Side chains at the interface of a minibinder and a secretion co-chaperone

A lone phenylalanine sits among leucines and alanines on the target's helical surface, with charged residues around them. The target is an EscE/YscE/SsaE family type III secretion system needle protein co-chaperone from Halomonas.

Target sequence: MNNLNMAGEMSSHDPLLSESLEQRLVQAKLLLDDLERNSSSKDMGALSAARVEFALAARALADELIAQGQQGRERGD

Starting minibinder, 82 residues: SFNLLYIFYKMAKEVAKIVKVASTPRMIKATKLIVESLIDIMNSIIKKHKKFDTPEAKEIVKMAKKILKMLEKLLKEVEAMS

Here is the predicted structure of the unmutated complex.
């Protein structure tokens, strides 16, 4: 069976995609924590942007996890 | 803003779907990370807005507390899956 990845398509069943999405979420959370600790009030724009990035990272990971759960249920393994 | 809270509300609902289908230690770990992070964000929002006496701040705190209750329930469910 040929496993073709020449199109550069990121499939939702790719274990490397899931791991990458987890790392994105961790980095977004670290930034939020840093901004919460170090920013008393000077850069509310940066805090808002970091919260948006966290939401996007969390949504991407959530979508991937749901797809993996549905795929696992479908296979019956 | 309130728009951001709506995004987090939708996220909490999405996480509830993950909890229903999570079956591997990896899925459980990732779900817990999302839930715990959202709880921290809600607490931060509540703390920052609770001190203001405007209708807008009161609505933000009310919505954040609603989301927090959803997340605390989900955290208990995720912790029971281990």
């Amino acid at each position: 069976m040929n496993n073709l990845n020449m199109a550069g398509e990121m499939s939702s069943h790719d274990p490397l995609l899931s791991e990458s999405l987890e790392q994105r979420l961790v980095q977004a959370k670290l930034l939020l924590d840093d901004l919460e600790r170090n920013s008393s009030s000077k850069d509310m724009g940066a805090l808002s942007a970091a919260r948006v990035e966290f939401a996007l990272a969390a949504r991407a990971l959530a979508d991937e996890l749901i797809a993996q759960g549905q795929q696992g249920r479908e296979r019956g393994d | 803003s309130f728009n951001l809270l709506y995004i987090f509300y939708k996220m909490a609902k999405e996480v509830a779907k993950i909890v229903k289908v999570a079956s591997t230690p990896r899925m459980i770990k990732a779900t817990k990370l999302i839930v715990e992070s959202l709880i921290d964000i809600m607490n931060s929002i509540i703390k920052k807005h609770k001190k203001f006496d405007t209708p807008e701040a009161k609505e933000i705190v009310k919505m954040a507390k609603k989301i927090l209750k959803m997340l605390e329930k989900l955290l208990k469910e995720v912790e029971a899956m281990s």

Every structure and outcome here comes from computation, and none from an assay. Each variant is compared with its parent, the best design so far.

Problem. Would M27S, in binder helix 2, loosen the grip on the target?

Solution. No, the predicted grip stays about the same. Methionine rests against target L65, which serine only grazes, so that contact seems dispensable here. The starting design remains the parent.

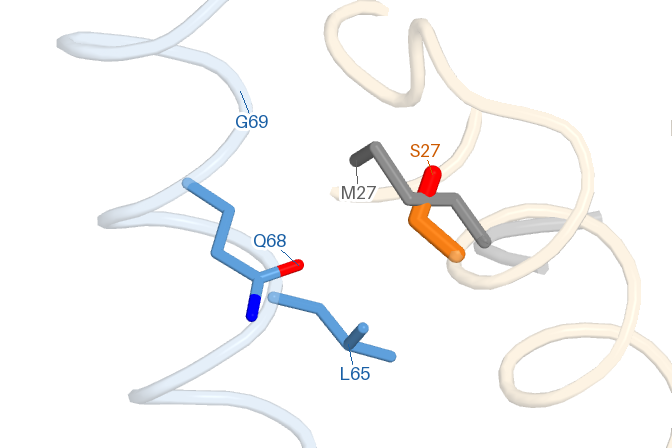
M27S beside target L65, Q68 and G69, with the old side chain gray, the new one orange and target residues blue. Here and below, any dashes link polar atoms that lie close in one sampled model; some don't hold up in repeat predictions, and the text doesn't count them.

Problem. Is L4S/R26E harmful or helpful?

Solution. Very harmful, the prediction says. In the parent, L4 in helix 1 touches target R51, and R26 in helix 2 forms a salt bridge with target E22. The variant cannot be placed reliably. Glutamate might repel E22, but losing leucine could also matter.

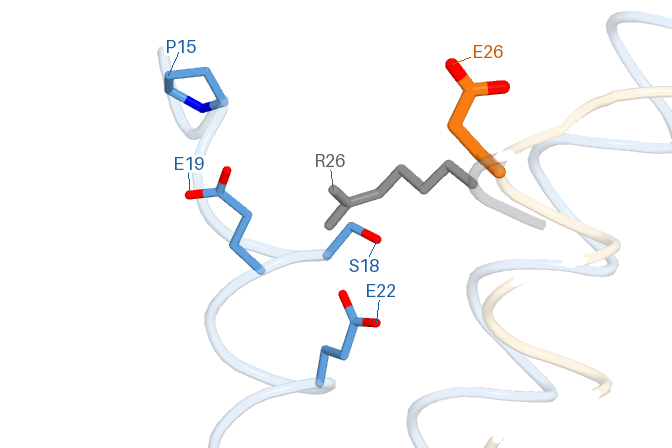
R26E near target S18, E19 and E22.

Problem. Does M27V/I34A hold the target more firmly than the parent does?

Solution. No, far less firmly, as modelled, and its position is uncertain. The parent's I34, in helix 2, lies against target L25 and L61. Alanine probably leaves a hydrophobic gap, though valine's share is unknown.

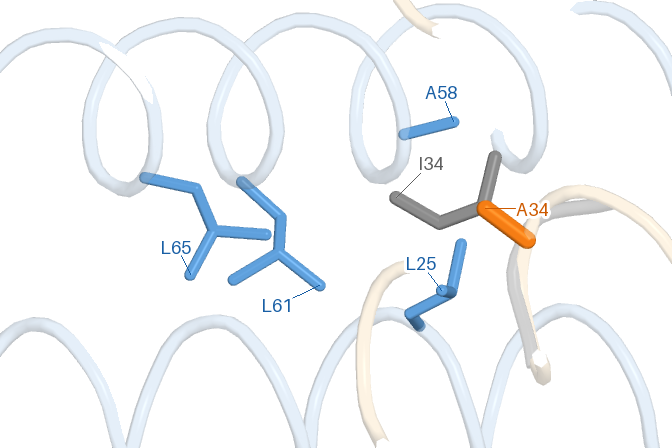
I34A laid onto the parent's pose, with target L25, A58, L61 and L65.

Problem. Does binding rise after I18R/K48R?

Solution. No, predicted binding falls. Binder I18 in helix 1 meets target A62, L65 and I66, while K48 in helix 2 pairs with target E36 near R51. Without a dependable structure, we can only infer that the nonpolar patch around binder position 18 resists a charge.

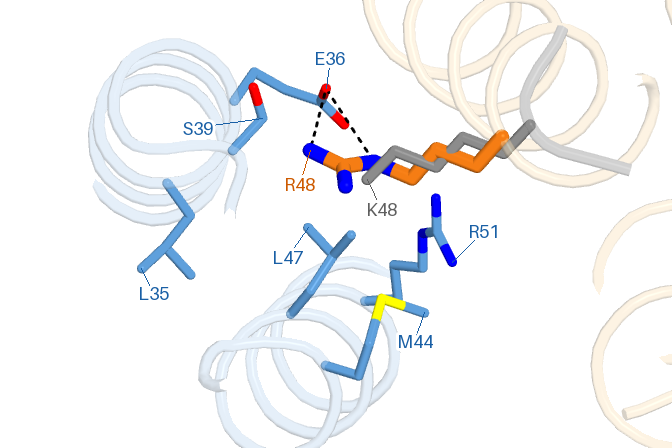
K48R near target E36, M44 and R51.

Problem. Is F8L/K48I better than the parent, worse, or the same?

Solution. Far worse in predicted binding, with no clear placement. F8 in helix 1 offers target R51 an aromatic ring, and binder K48 offers target E36 an opposite charge. The aliphatic replacements supply neither, so either loss may count.

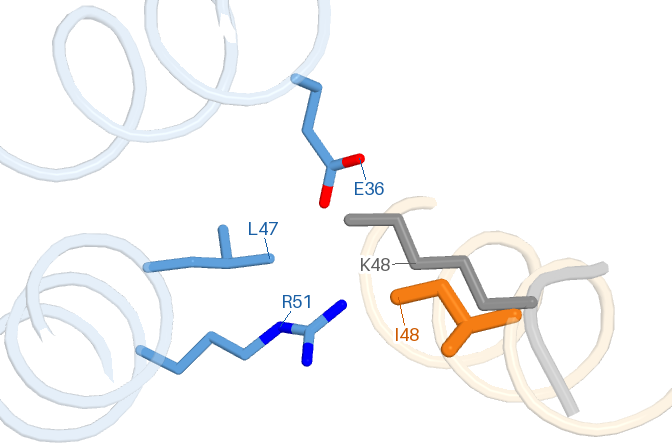
K48I superimposed on the parent's pose, with target E36, L47 and R51.

Problem. Suppose the parent acquires K17L/L33I. Which way does binding move?

Solution. Downward, by the computation. K17 in helix 1 leans on target I66, and L33 in helix 2 on target L25. Both replacements look suited to such neighbours, and the new arrangement is unresolved, so the contacts don't explain the drop.

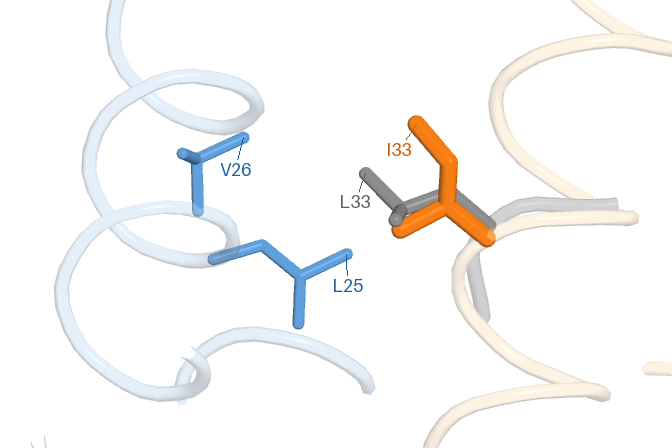
L33I beside target L25 and V26.

Problem. If the R26K/S37D variant were made, would it lose grip?

Solution. Yes, its modelled grip loosens greatly, leaving no trustworthy pose. Lysine keeps the charge that binder R26 presents to target E22, with less reach. S37 in helix 2 sits against target K29 and F54, and burying aspartate beside that ring may cost more than pairing with K29 repays. Neither substitution is tested alone.

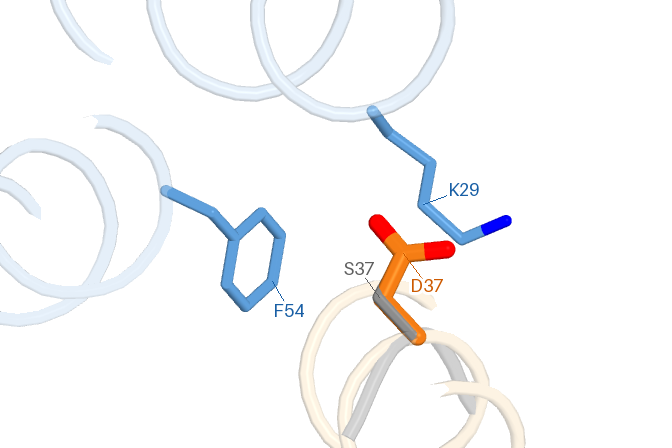
S37D overlaid on the parent's pose, with target K29 and F54.

Problem. Does I34Y/I45Q help or harm?

Solution. It is predicted to do great harm. In helix 2, I34 fits against target L25 and L61, whereas I45 only brushes target R51. The new contacts are unknown, but tyrosine may crowd the leucines, or glutamine may unsettle the binder's own packing.

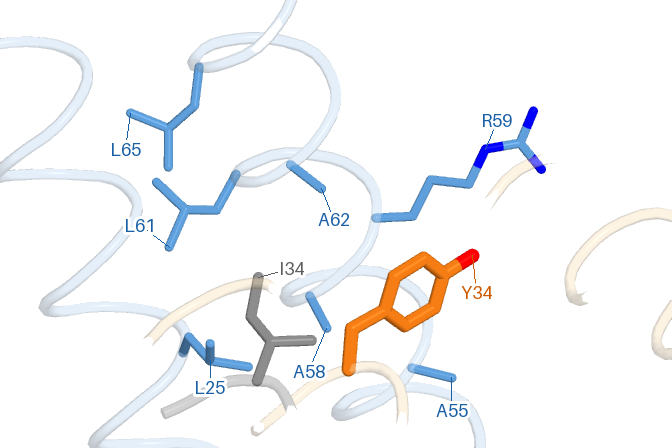
I34Y among target L25, A58, L61 and A62.

Problem. Is the target bound more firmly after M11A/M27E?

Solution. No, much less firmly in the prediction, which settles on no pose. M11 in helix 1 covers target A58 and R59, and binder M27 meets target L65. Alanine plausibly gives up packing, while glutamate would bring charge to a leucine.

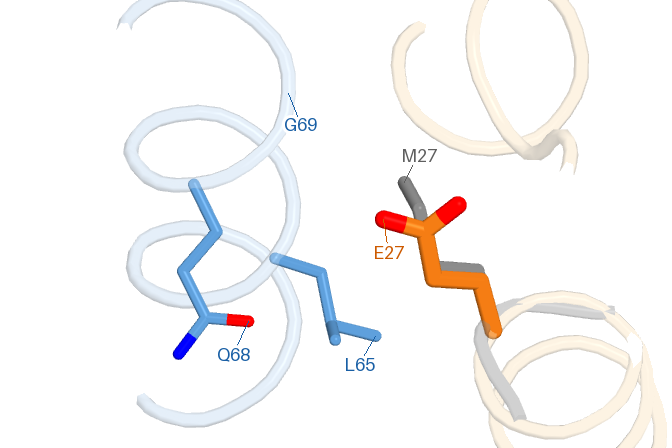
M27E near target L65, Q68 and G69.

Problem. Does T31E, in helix 2, raise binding?

Solution. No, computed binding falls, and the placement becomes doubtful. Threonine hardly reaches target L65, so lost contact is an unlikely cause. More probably, a longer, charged side chain fits poorly beside that leucine.

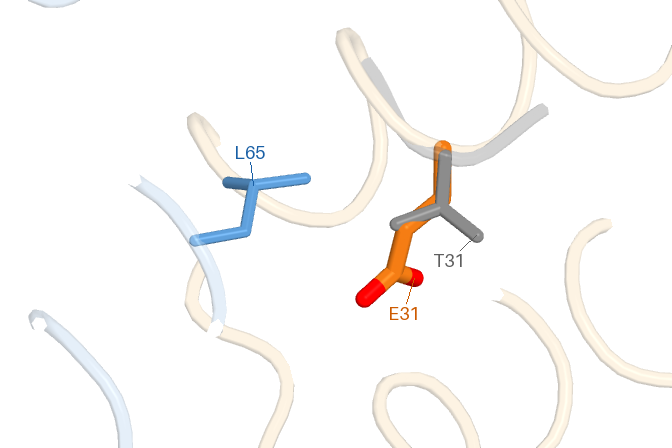
T31E beside target L65.

Problem. Is S37I better, worse, or the same for binding?

Solution. Worse, as predicted. Serine lies against target K29 and F54, and isoleucine might seem a natural partner for the ring. Yet no convincing complex emerges, suggesting that space is tight or the hydroxyl is useful.

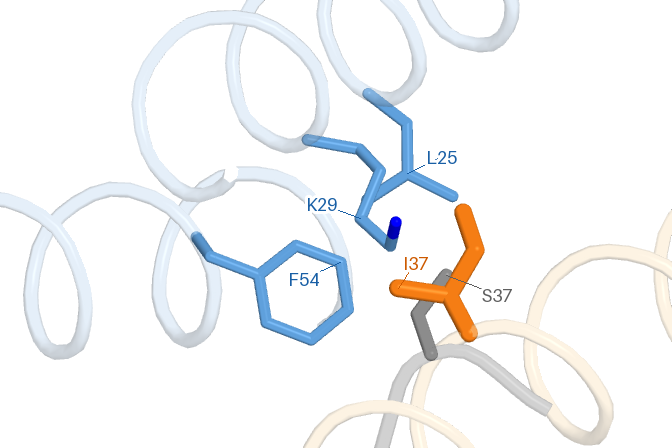
S37I with target L25, K29 and F54.

Problem. Where would binding go if helix 2 acquired A30I?

Solution. Upward, the prediction indicates. Alanine touches target E22 and L65; isoleucine reaches L61 as well as L65, probably filling spare hydrophobic space. Elsewhere, binder E14 and I34 gain contact with target R59 and A58 respectively, and binder R26 hydrogen-bonds to target S18, while binder L4, I18 and L33 lose some packing. A30I is carried forward.

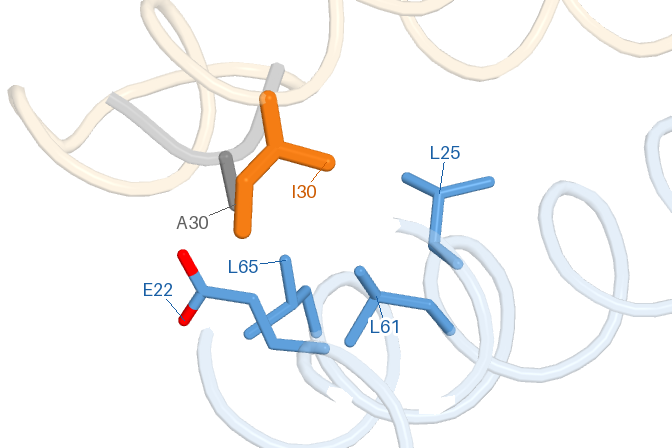
A30I among target E22, L25, L61 and L65.

Problem. Would adding E14R/K48E weaken the grip?

Solution. No, the predicted grip tightens. In helix 1, E14 pairs with target R59; arginine pairs with target D63 instead, though R59 stays close. Binder K48 has no steady partner in this parent, whereas glutamate bridges to target R51 and touches M44, despite nearby E36. Either reversal may supply the gain, and both join the parent.

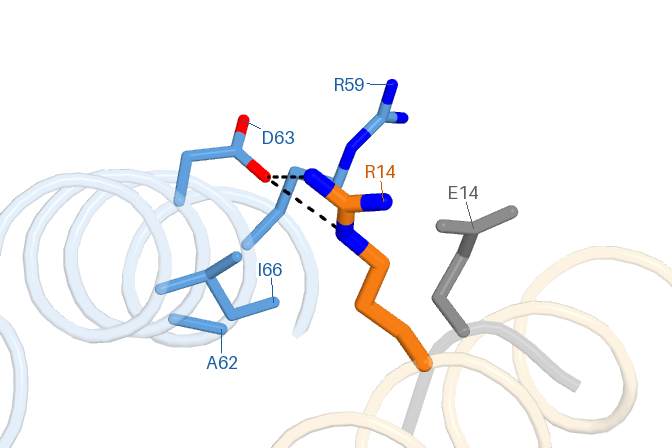
E14R near target R59, A62, D63 and I66.

Problem. Is R26K/I34K helpful or harmful?

Solution. Severely harmful, as computed, with no credible docking. Binder I34 contacts target L25 and A58, where lysine would probably bury a charge. Replacing binder R26 may also disturb its bonds to target S18 and E22.

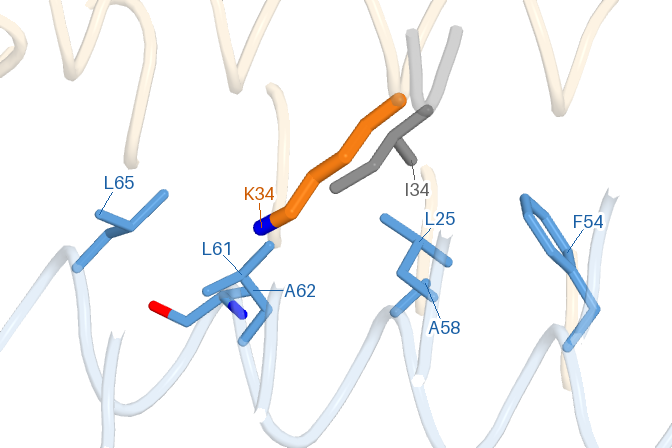
I34K among target L25, F54, A58 and L61.

Problem. Does I30L/S37T leave the target more firmly held?

Solution. Yes, more firmly in the model. Binder position 30 still meets target E22, L61 and L65, and position 37 still meets target K29 and F54, so the contacts alone don't explain it. Leucine may fit more snugly, or threonine may add packing while keeping a hydroxyl. Both are retained.

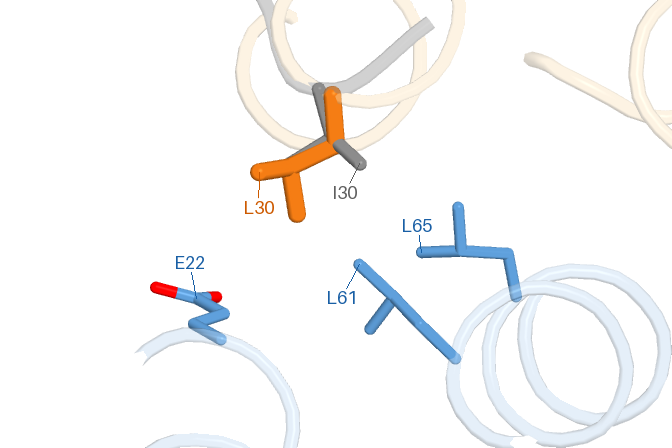
I30L beside target E22, L61 and L65.

Problem. Does binding rise with R14Y/M27H?

Solution. No, predicted binding stays about flat. Tyrosine trades the salt bridge with target D63 for a hydrogen bond and lies against R59. Histidine keeps contact with target L65 and hydrogen-bonds to Q68. Binder K17, I18 and V21 lose some packing, perhaps offsetting any gain. The parent stands.

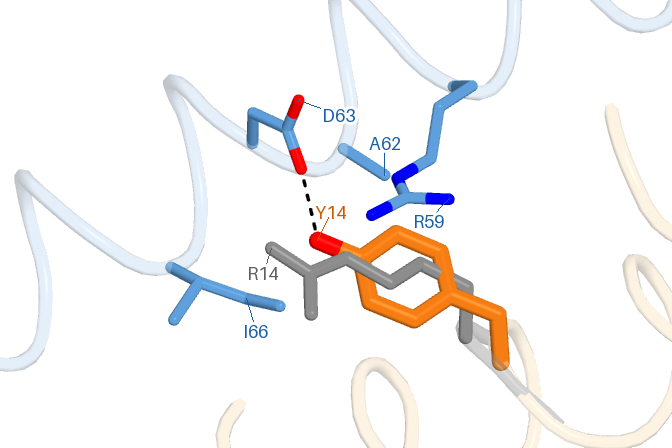
R14Y with target R59, A62, D63 and I66.

Problem. Is K29R, in binder helix 2, better, worse, or the same?

Solution. About the same in computed binding. Lysine has no lasting target contact and arginine merely skims target E22, so little seems at stake. The substitution is not kept.

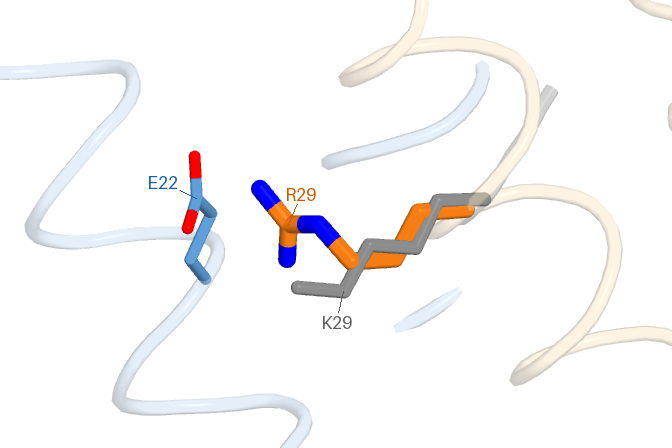
Binder K29R near target E22.

The best design overall carries E14R/A30L/S37T/K48E. It is predicted to bind far better than the start, with a confidently modelled interface.

Final sequence: SFNLLYIFYKMAKRVAKIVKVASTPRMIKLTKLIVETLIDIMNSIIKEHKKFDTPEAKEIVKMAKKILKMLEKLLKEVEAMS

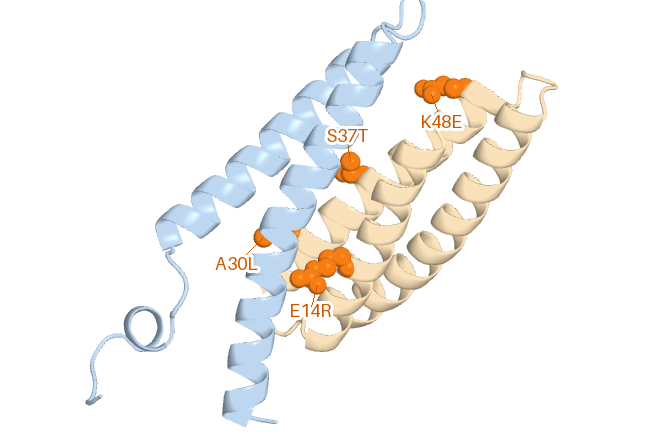
The final complex, with the target pale blue, the binder pale orange and side chains that differ from the start as orange spheres.

What, then, does this target want? The predictions favor a hydrophobic centre: binder M11 and I18 along the target helix from A58 to I66, binder L30 against L61 and L65, binder L33 and I34 against L25, and binder L38 against F54. Position 30 does better with a larger aliphatic side chain than with alanine, while position 37 appears to suit a small one bearing a hydroxyl.

Around that centre they favor complementary charges, with binder R14 facing target D63, R26 facing E22 and E64, and E48 facing K42 and R51. Binder position 27 tolerates serine, and position 29 arginine. The predictions argue against glutamate at 31 and isoleucine at 37. Less certainly, since these changes come paired with others, they discourage shrinking, enlarging or charging I34, replacing R26, trimming F8 or M11, and putting charge at 18 or 37.